# Side-chain choices in a nanobody against a MazG-domain protein

The target is an NTP pyrophosphohydrolase MazG putative catalytic core domain-containing protein from Lachnospiraceae: MDKKSQEFKNLIYDLANGSLDLEHFPVAESKYVENEYEEGKLCNRLYSEMRDAYDRICARLGKPDQEDRDVEIIIDSLLDIGKHFSMKMYDYGYFFASQN

The starting binder is a nanobody (VHH) of 120 residues: EVQLLESGGGEVQPGGSLRLSCAASGFTLISRHMSWYRQAPGKQREWVSEIKQFDRTKYAESVKGRFTISRDNAKNTLYLQMSSLRAEDTAVYYCAKVKVTPSEGEVDHWGQGTLVTVKP

In silico complex, binder last:
């Protein structure tokens, strides 16, 4: 597969995000790309910290349903920014690694 | 690109159970607002259930207590466990990704749907 293709970048992104059911749809690239949300990894811990902070904010603001639309927008937007940068960084890494 | 692929539909007797799956790709489910919708023949598409950040869930009154939405973040898969099925639950079921906005969220991606038929 062309390593500059959008298809390949999507595969690597999905592997790193734990988005693939590898038990039913094995792919060779899974030998080299780890799921970053696995127990004990940084992204798993950051997710837990984010949940705890969201709960503390809702408690301080007296939110009866433990929800806040603005915090949800912040989280959702940061996840989209992260995906965008991940794709850009792949391209830059590929470009500069291809230089002599 | 975001892709949603539903499976698990089929025929079932009244009172039976089915589990629908939605395999997501191109984004991480772990903190996203996801929903199930359904559309019965000749009816408008209706909201069934949602799961939001940190697994907070809500259900339409017509399915509360019978349906359970969940997700497996390690498999990036959304589920709808349906129990005590009735003829009125016959519909095409759609997985949906919801974009969070300052007002109500809007669906920005739909799956293709999976048919559930509850036979008399």
């Amino acid at each position: 597969m062309d390593k500059k293709s959008q298809e390949f970048k999507n595969l690597i992104y999905d592997l790193a995000n734990g988005s693939l059911d590898l038990e039913h749809f094995p792919v060779a690239e899974s030998k080299y790309v780890e799921n970053e949300y696995e127990e004990g990894k940084l992204c798993n811990r950051l997710y837990s910290e984010m949940r705890d902070a969201y709960d503390r904010i809702c408690a301080r603001l007296g939110k009866p349903d433990q929800e806040d639309r603005d915090v949800e927008i912040i989280i959702d937007s940061l996840l989209d920014i992260g995906k965008h940068f991940s794709m850009k960084m792949y391209d830059y890494g590929y470009f500069f690694a291809s230089q002599n | 690109e975001v892709q949603l692929l539903e499976s698990g539909g089929g025929e079932v007797q009244p009172g039976g159970s089915l589990r629908l799956s939605c395999a997501a790709s191109g984004f991480t489910l772990i903190s996203r607002h996801m929903s199930w919708y359904r559309q019965a023949p000749g009816k408008q598409r209706e909201w069934v259930s949602e799961i939001k950040q940190f697994d907070r869930t809500k259900y339409a009154e017509s399915v509360k207590g019978r349906f359970t939405i969940s997700r497996d973040n390690a498999k990036n898969t959304l589920y709808l466990q349906m129990s005590s099925l009735r003829a009125e639950d016959t519909a095409v079921y759609y997985c949906a990704k919801v974009k969070v906005t300052p007002s109500e969220g809007e669906v920005d991606h739909w799956g293709q749907g999976t048919l559930v038929t509850v036979k008399p």

Numbering is sequential along each chain and follows no antibody scheme. The site is largely helical. Target Tyr47, Met50, Tyr54, Ile73, Ile75 and Leu79 offer nonpolar surface, while target Glu67, Glu72, Asp76 and Asp80 supply negative charge and Arg69 positive charge. The nanobody meets this surface mainly through its three binding loops, CDR1, CDR2 and CDR3.

However plausible they seem, all structures and binding effects here are computed predictions, not measurements.

## Trial 1: p.Arg32Lys

For the p.Arg32Lys variant, the predicted strength of binding shrinks. Binder Arg32, in CDR1, forms salt bridges with target Asp76 and Asp80, hydrogen-bonds to the Asp76 backbone and rests against Leu79. The lysine variant cannot be placed reliably. Since both side chains are positive, the likely difference is arginine's broad guanidinium group, which can engage several acceptors at once. Arg32 stays.

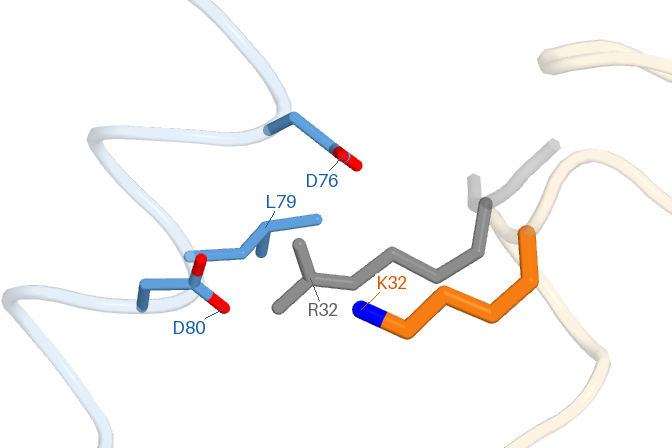
The p.Arg32Lys substitution, with the old side chain in gray, the new one in orange and target Asp76, Leu79 and Asp80 in blue. These views use one predicted model apiece and draw its polar contacts as dashes; the text counts only contacts that most of the models share.

## Trial 2: p.Phe54Gln

Following p.Phe54Gln, the nanobody is predicted to bind more weakly. Binder Phe54, in CDR2, nestles among target Tyr47, Met50, Arg51, Tyr54 and Ile75. The variant's position is uncertain, but a flexible polar amide is probably a poor replacement for an aromatic ring in these mostly nonpolar surroundings. Phe54 is kept.

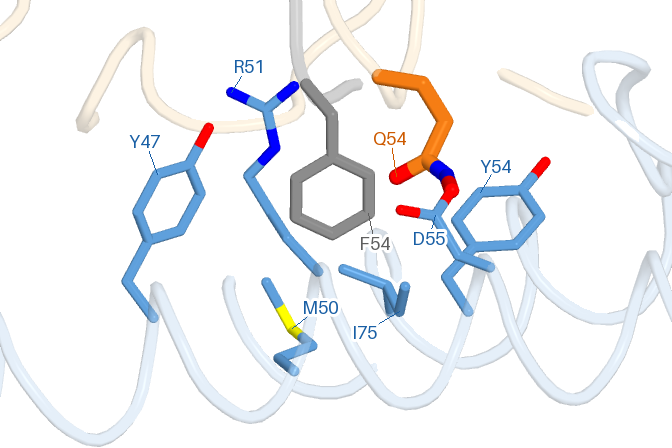
The p.Phe54Gln substitution among target Tyr47, Met50, Arg51, Tyr54 and Ile75.

## Trial 3: p.Val100Leu

With p.Val100Leu in place, the binder plausibly binds worse, according to the prediction. Binder Val100, in CDR3, lies against target Arg69, Glu72 and Ile73. No dependable arrangement emerges for leucine. Both residues are hydrophobic, so shape may be the issue: leucine reaches farther and branches later. Valine remains.

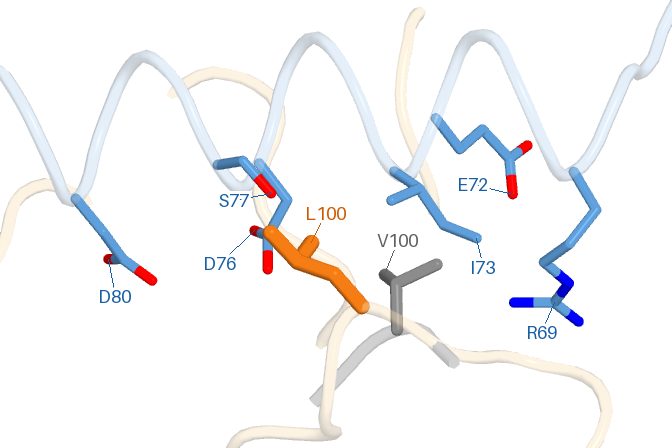
The p.Val100Leu variant laid onto the earlier design's pose, near target Arg69, Glu72, Ile73 and Asp76.

## Trial 4: p.Gln53His

In the p.Gln53His variant, the modelled hold on the target is about unchanged. Binder Gln53, in CDR2, touches target Glu72 and Ile75 and hydrogen-bonds to the Glu72 backbone. Histidine keeps that packing and bonds to Glu72 through its own backbone.

Elsewhere, binder Lys52 gains packing against target Glu67 and Glu72 but loses its Glu72 salt bridge, and binder Thr28 loses packing against target Asn17. These shifts appear to balance, and histidine is not adopted.

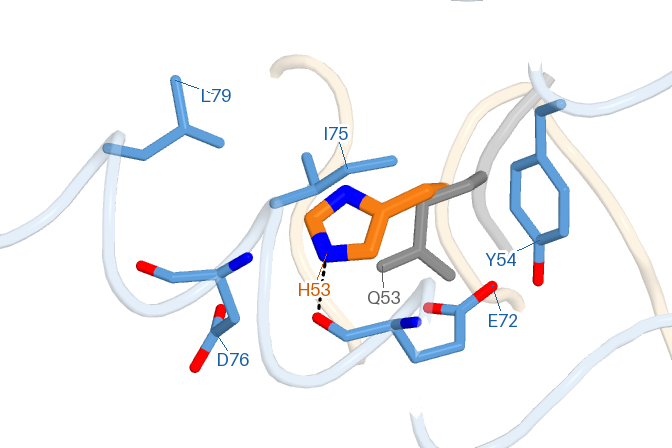
The p.Gln53His substitution beside target Tyr54, Glu72 and Ile75.

## Trial 5: p.Thr28Ile and p.Val100Thr

Introduced together, p.Thr28Ile and p.Val100Thr compromise the predicted affinity. Binder Thr28, in CDR1, touches and hydrogen-bonds to target Asn17, and isoleucine lacks its hydroxyl. At binder position 100, threonine keeps valine's shape but brings a polar group toward target Ile73. Either change could be costly, and the variant gives no trustworthy structure to help separate them. Neither is kept.

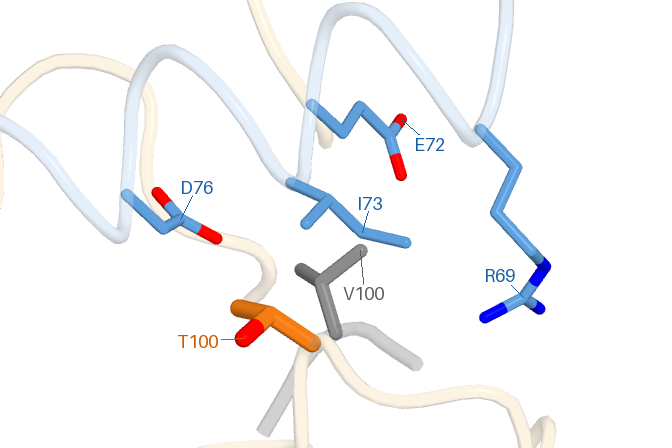
The p.Val100Thr substitution with target Arg69, Glu72, Ile73 and Asp76.

## Trial 6: p.Lys58Arg

Compared with the best design so far, the p.Lys58Arg variant is judged worse in computed binding. Binder Lys58, in CDR2, forms a salt bridge with target Glu67. Arginine preserves the charge, but its contacts cannot be assigned with confidence. Its bulkier tip may fit less well beside this target loop. Lys58 stays.

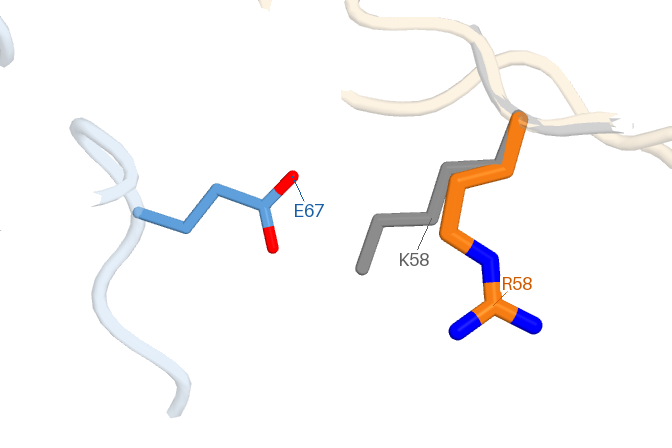
The p.Lys58Arg variant superimposed on the earlier design's pose, beside target Glu67.

## Trial 7: p.Thr101Tyr

For the p.Thr101Tyr variant, the expected strength of binding falls. Binder Thr101, in CDR3, only grazes target Arg69 and Ile73, and the tyrosine variant has no well-defined placement. The old contacts explain little, although a large ring might crowd the interface or reshape the loop. Thr101 is retained.

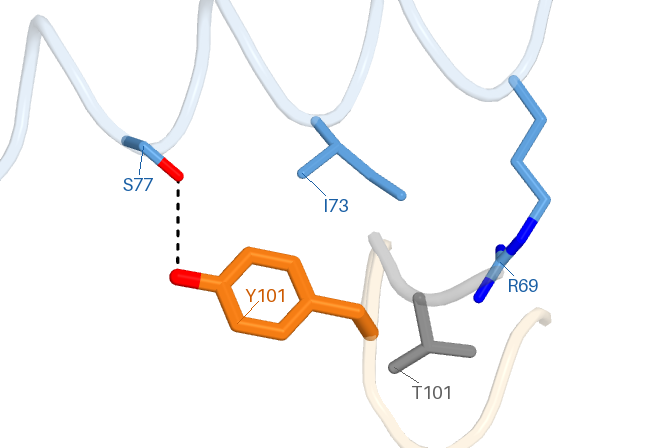
The p.Thr101Tyr substitution near target Arg69, Ile73 and Ser77.

## Trial 8: p.Arg56Tyr

Following p.Arg56Tyr, the nanobody is predicted to bind about as strongly as before. Binder Arg56, in CDR2, leans on target Tyr54 and Glu67. Tyrosine keeps the Tyr54 contact, exchanges Glu67 for target Gln66 and hydrogen-bonds to target Asp55. This looks like an even trade, and Arg56 stays.

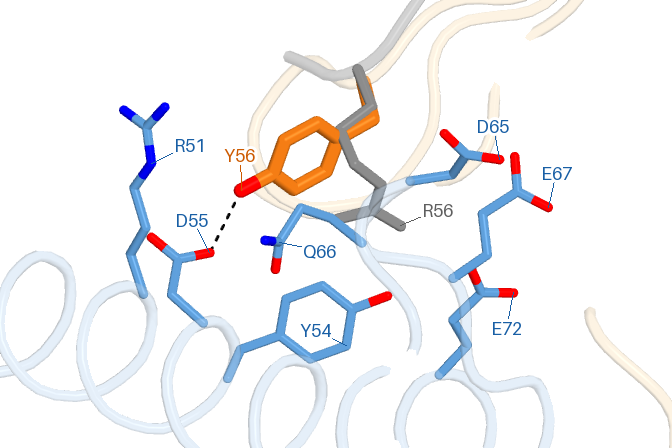
The p.Arg56Tyr substitution with target Tyr54, Asp55, Gln66 and Glu67.

## Trial 9: p.Lys52Arg

With p.Lys52Arg in place, the binder is expected to bind better. Binder Lys52, in CDR2, forms salt bridges with target Glu67 and Glu72, close to the like charge of target Arg69. Arginine keeps the Glu72 bridge, packs against Glu67 instead of pairing with it, and remains near Arg69.

Its flat, more diffusely charged tip may suit this mixed environment, though the contacts alone show no obvious gain. This variant becomes the best design so far.

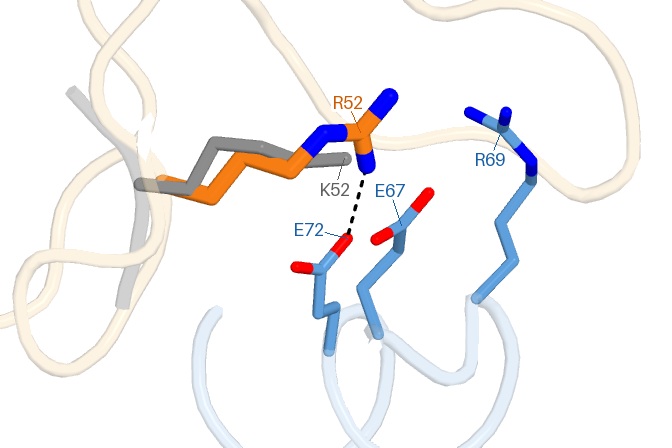
The p.Lys52Arg substitution among target Glu67, Arg69 and Glu72.

## Trial 10: p.Arg56Tyr alongside Arg52

When p.Arg56Tyr is made in the Arg52 design, the predicted hold on the target is weaker. Here binder Arg56 packs against target Tyr54, Gln66 and Glu67, forms a salt bridge with Asp55 and hydrogen-bonds to the Gln66 backbone. Tyrosine offers only the contacts it made in trial 8.

Binder Arg32 and Arg52 gain hydrogen bonds to the target backbone, but Arg52 loses its bridge to target Glu72. Binder Ser103 also loses its bond to target Arg69, and binder Glu50 approaches the like charge of target Glu67. A previously neutral substitution probably costs more because the arginine it replaces now does more. Arg56 is kept.

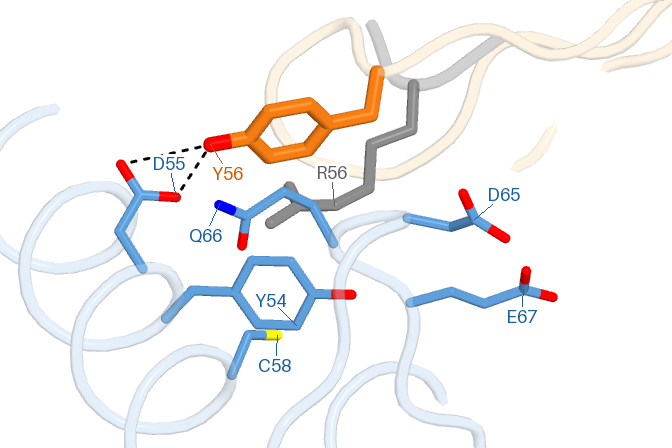
The p.Arg56Tyr substitution beside target Tyr54, Asp55, Asp65, Gln66 and Glu67.

## Trial 11: p.Val100Asp and p.Thr101Leu

Introduced into CDR3, p.Val100Asp and p.Thr101Leu give a computed affinity that is severely compromised. Binder Val100 sits against target Glu72 and Ile73, while binder Thr101 just brushes target Arg69 and Ile73. The variant cannot be positioned with any certainty. Aspartate could both sacrifice nonpolar packing and repel Glu72, but leucine's share of the loss is unknown. Both are dropped.

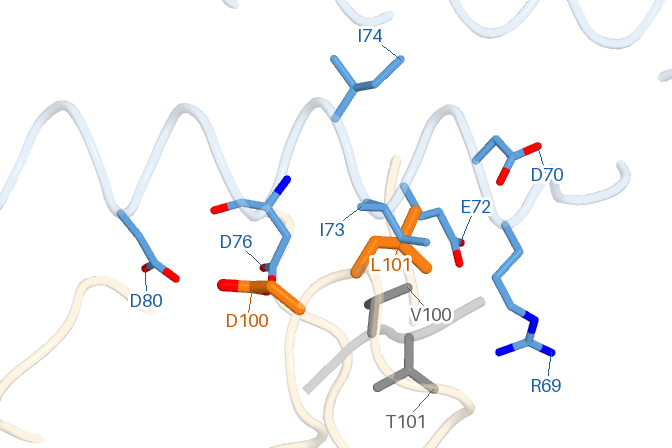
The p.Val100Asp and p.Thr101Leu variant laid onto the earlier design's pose, near target Arg69, Glu72, Ile73 and Asp76.

## Trial 12: p.Gln53Arg and p.Pro102Tyr

Set against the best design so far, the variant with p.Gln53Arg and p.Pro102Tyr is judged far worse in predicted binding. Binder Gln53 fits against target Glu72 and Ile75, whereas binder Pro102, in CDR3, scarcely meets target Arg69 and Ile73. The new contacts are unresolved. Arginine may be hard to accommodate, or losing proline may loosen the loop. Neither substitution is carried forward.

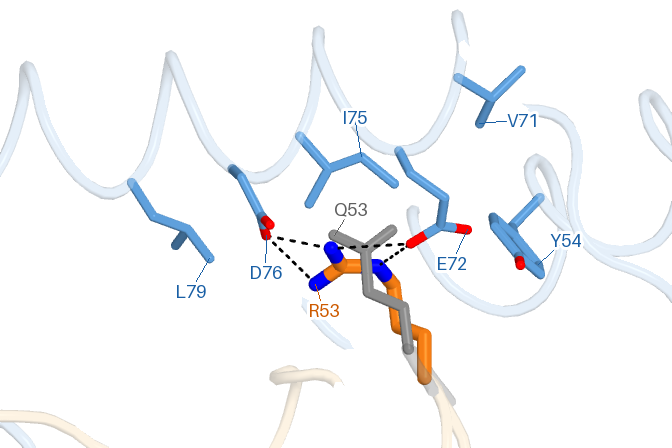
The p.Gln53Arg substitution with target Tyr54, Glu72, Ile75 and Asp76.

## Trial 13: p.Phe27Asp and p.Ser103Gln

For the variant with p.Phe27Asp and p.Ser103Gln, the predicted strength of binding grows. Binder Phe27, in CDR1, only skims target Asp14 and Ser19, and aspartate instead lies near the like charge of target Asp80. In CDR3, the backbone of Ser103 hydrogen-bonds to target Arg69, whereas glutamine makes no lasting contact.

These local changes do not explain the gain, which may be indirect. Binder Arg32 gains a hydrogen bond to the backbone of target Asp76 and binder Arg52 gains packing against target Glu72, although framework Lys75 loses a salt bridge to target Glu23. Both substitutions are carried forward, and neither can be credited alone.

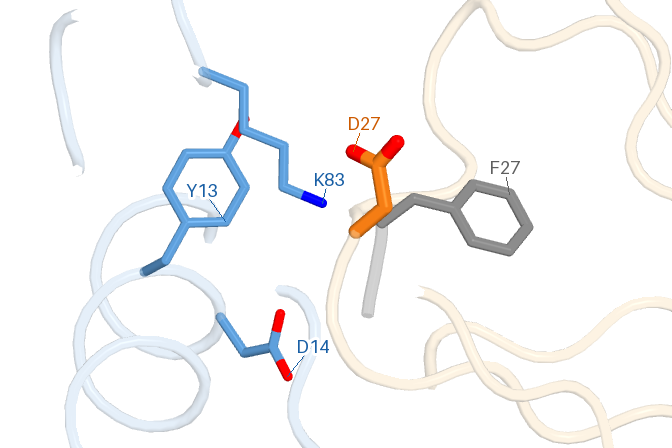
The p.Phe27Asp substitution near target Tyr13, Asp14 and Lys83.

## Trial 14: p.Val100Tyr

Following p.Val100Tyr, the nanobody is expected to bind more weakly. Binder Val100 now contacts target Glu72, Ile73 and Asp76, and tyrosine touches the same residues, so the contacts do not account for the loss. As with leucine, a larger side chain may fit less comfortably. Valine stays.

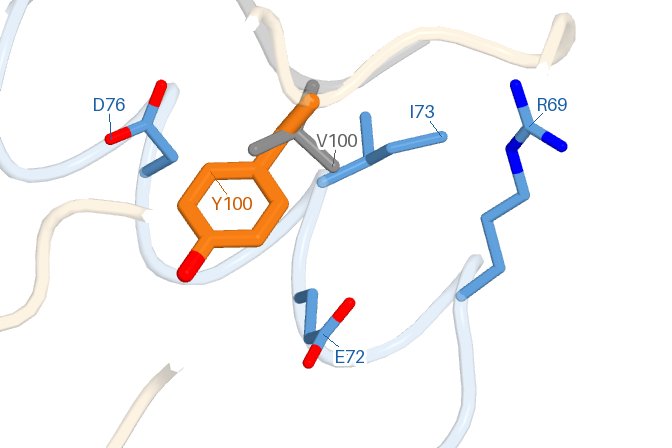
The p.Val100Tyr substitution with target Arg69, Glu72, Ile73 and Asp76.

## Trial 15: p.Ser31Phe

With p.Ser31Phe in place, modelled binding is about the same. Binder Ser31, in CDR1, hardly reaches target Tyr47 and Leu79. Phenylalanine packs against both, as well as target Tyr37 and Met50. The contacts leave the lack of benefit unexplained, a reminder that touching more residues need not improve a design. Ser31 remains.

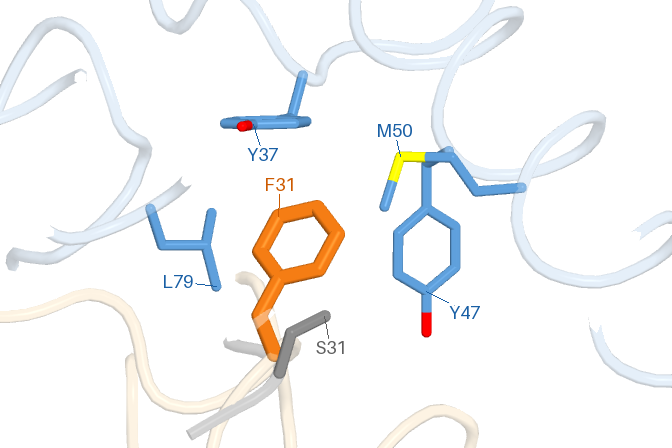
The p.Ser31Phe substitution among target Tyr37, Tyr47, Met50 and Leu79.

## Trial 16: p.Val100Gln

In the p.Val100Gln variant, the predicted hold on the target is far weaker. Glutamine keeps valine's contacts with target Glu72 and Ile73 but loses Asp76, and binder Thr28 loses packing against target Asn17. These changes seem modest for so large a drop. Together with the other variants here, the result suggests a need for a side chain that is both compact and nonpolar. Val100 is kept.

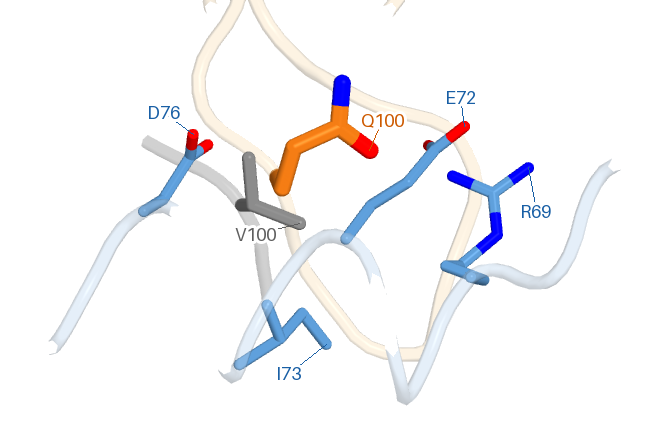
The p.Val100Gln substitution beside target Arg69, Glu72, Ile73 and Asp76.

## Trial 17: p.Gln53Leu

Introduced into the binder, p.Gln53Leu improves the predicted affinity. Leucine gives up glutamine's hydrogen bond to the backbone of target Glu72, keeps the packing against Glu72 and Ile75, and reaches target Tyr54. Binder His33 now touches Glu72, while binder Arg52 loses its packing and salt bridge there, and binder Arg56 loses packing against target Gln66.

Nonpolar contact between target Tyr54 and Ile75 probably outweighs these losses, a benefit the more polar histidine did not supply. Leu53 is carried forward.

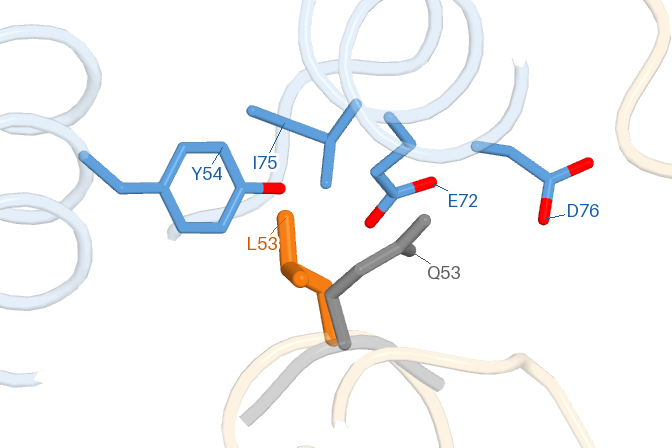
The p.Gln53Leu substitution with target Tyr54, Glu72, Ile75 and Asp76.

## The best design overall

The top-ranked variant carries p.Phe27Asp, p.Lys52Arg, p.Gln53Leu and p.Ser103Gln. Its predicted binding is far better than that of the start, and its interface is modelled with confidence.

Its sequence is: EVQLLESGGGEVQPGGSLRLSCAASGDTLISRHMSWYRQAPGKQREWVSEIRLFDRTKYAESVKGRFTISRDNAKNTLYLQMSSLRAEDTAVYYCAKVKVTPQEGEVDHWGQGTLVTVKP

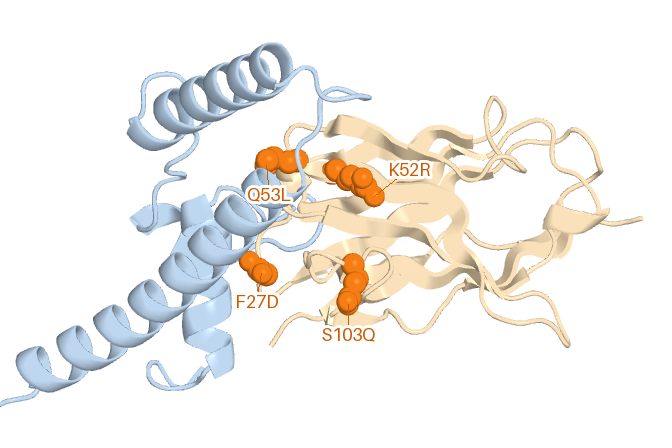
The whole final complex, with the target in pale blue, the binder in pale orange and side chains that differ from the start as orange spheres.

## What this target wants from a binder

The predictions favor hydrophobic residues of the right shape against the target's helices. Aromatic binder Phe54 lies among target Tyr47, Met50, Arg51 and Tyr54, with aliphatic binder Leu53 beside target Tyr54 and Ile75. Compact binder Val100 covers target Glu72, Ile73 and Asp76.

Around these, the predictions favor particular positive side chains. In the final model, binder Arg32 pairs with target Asp76 and Asp80, Arg52 with target Glu67, Arg56 with target Asp55, and Lys58 with target Asp65 and Glu67. Binder Asp27 and Gln103 are supported only as a pair.

The predictions argue against treating lysine and arginine as interchangeable, replacing binder Phe54 with glutamine, or putting tyrosine at position 101 or, once Arg52 is present, at position 56. Most consistently, they disfavor larger or more polar side chains at binder position 100.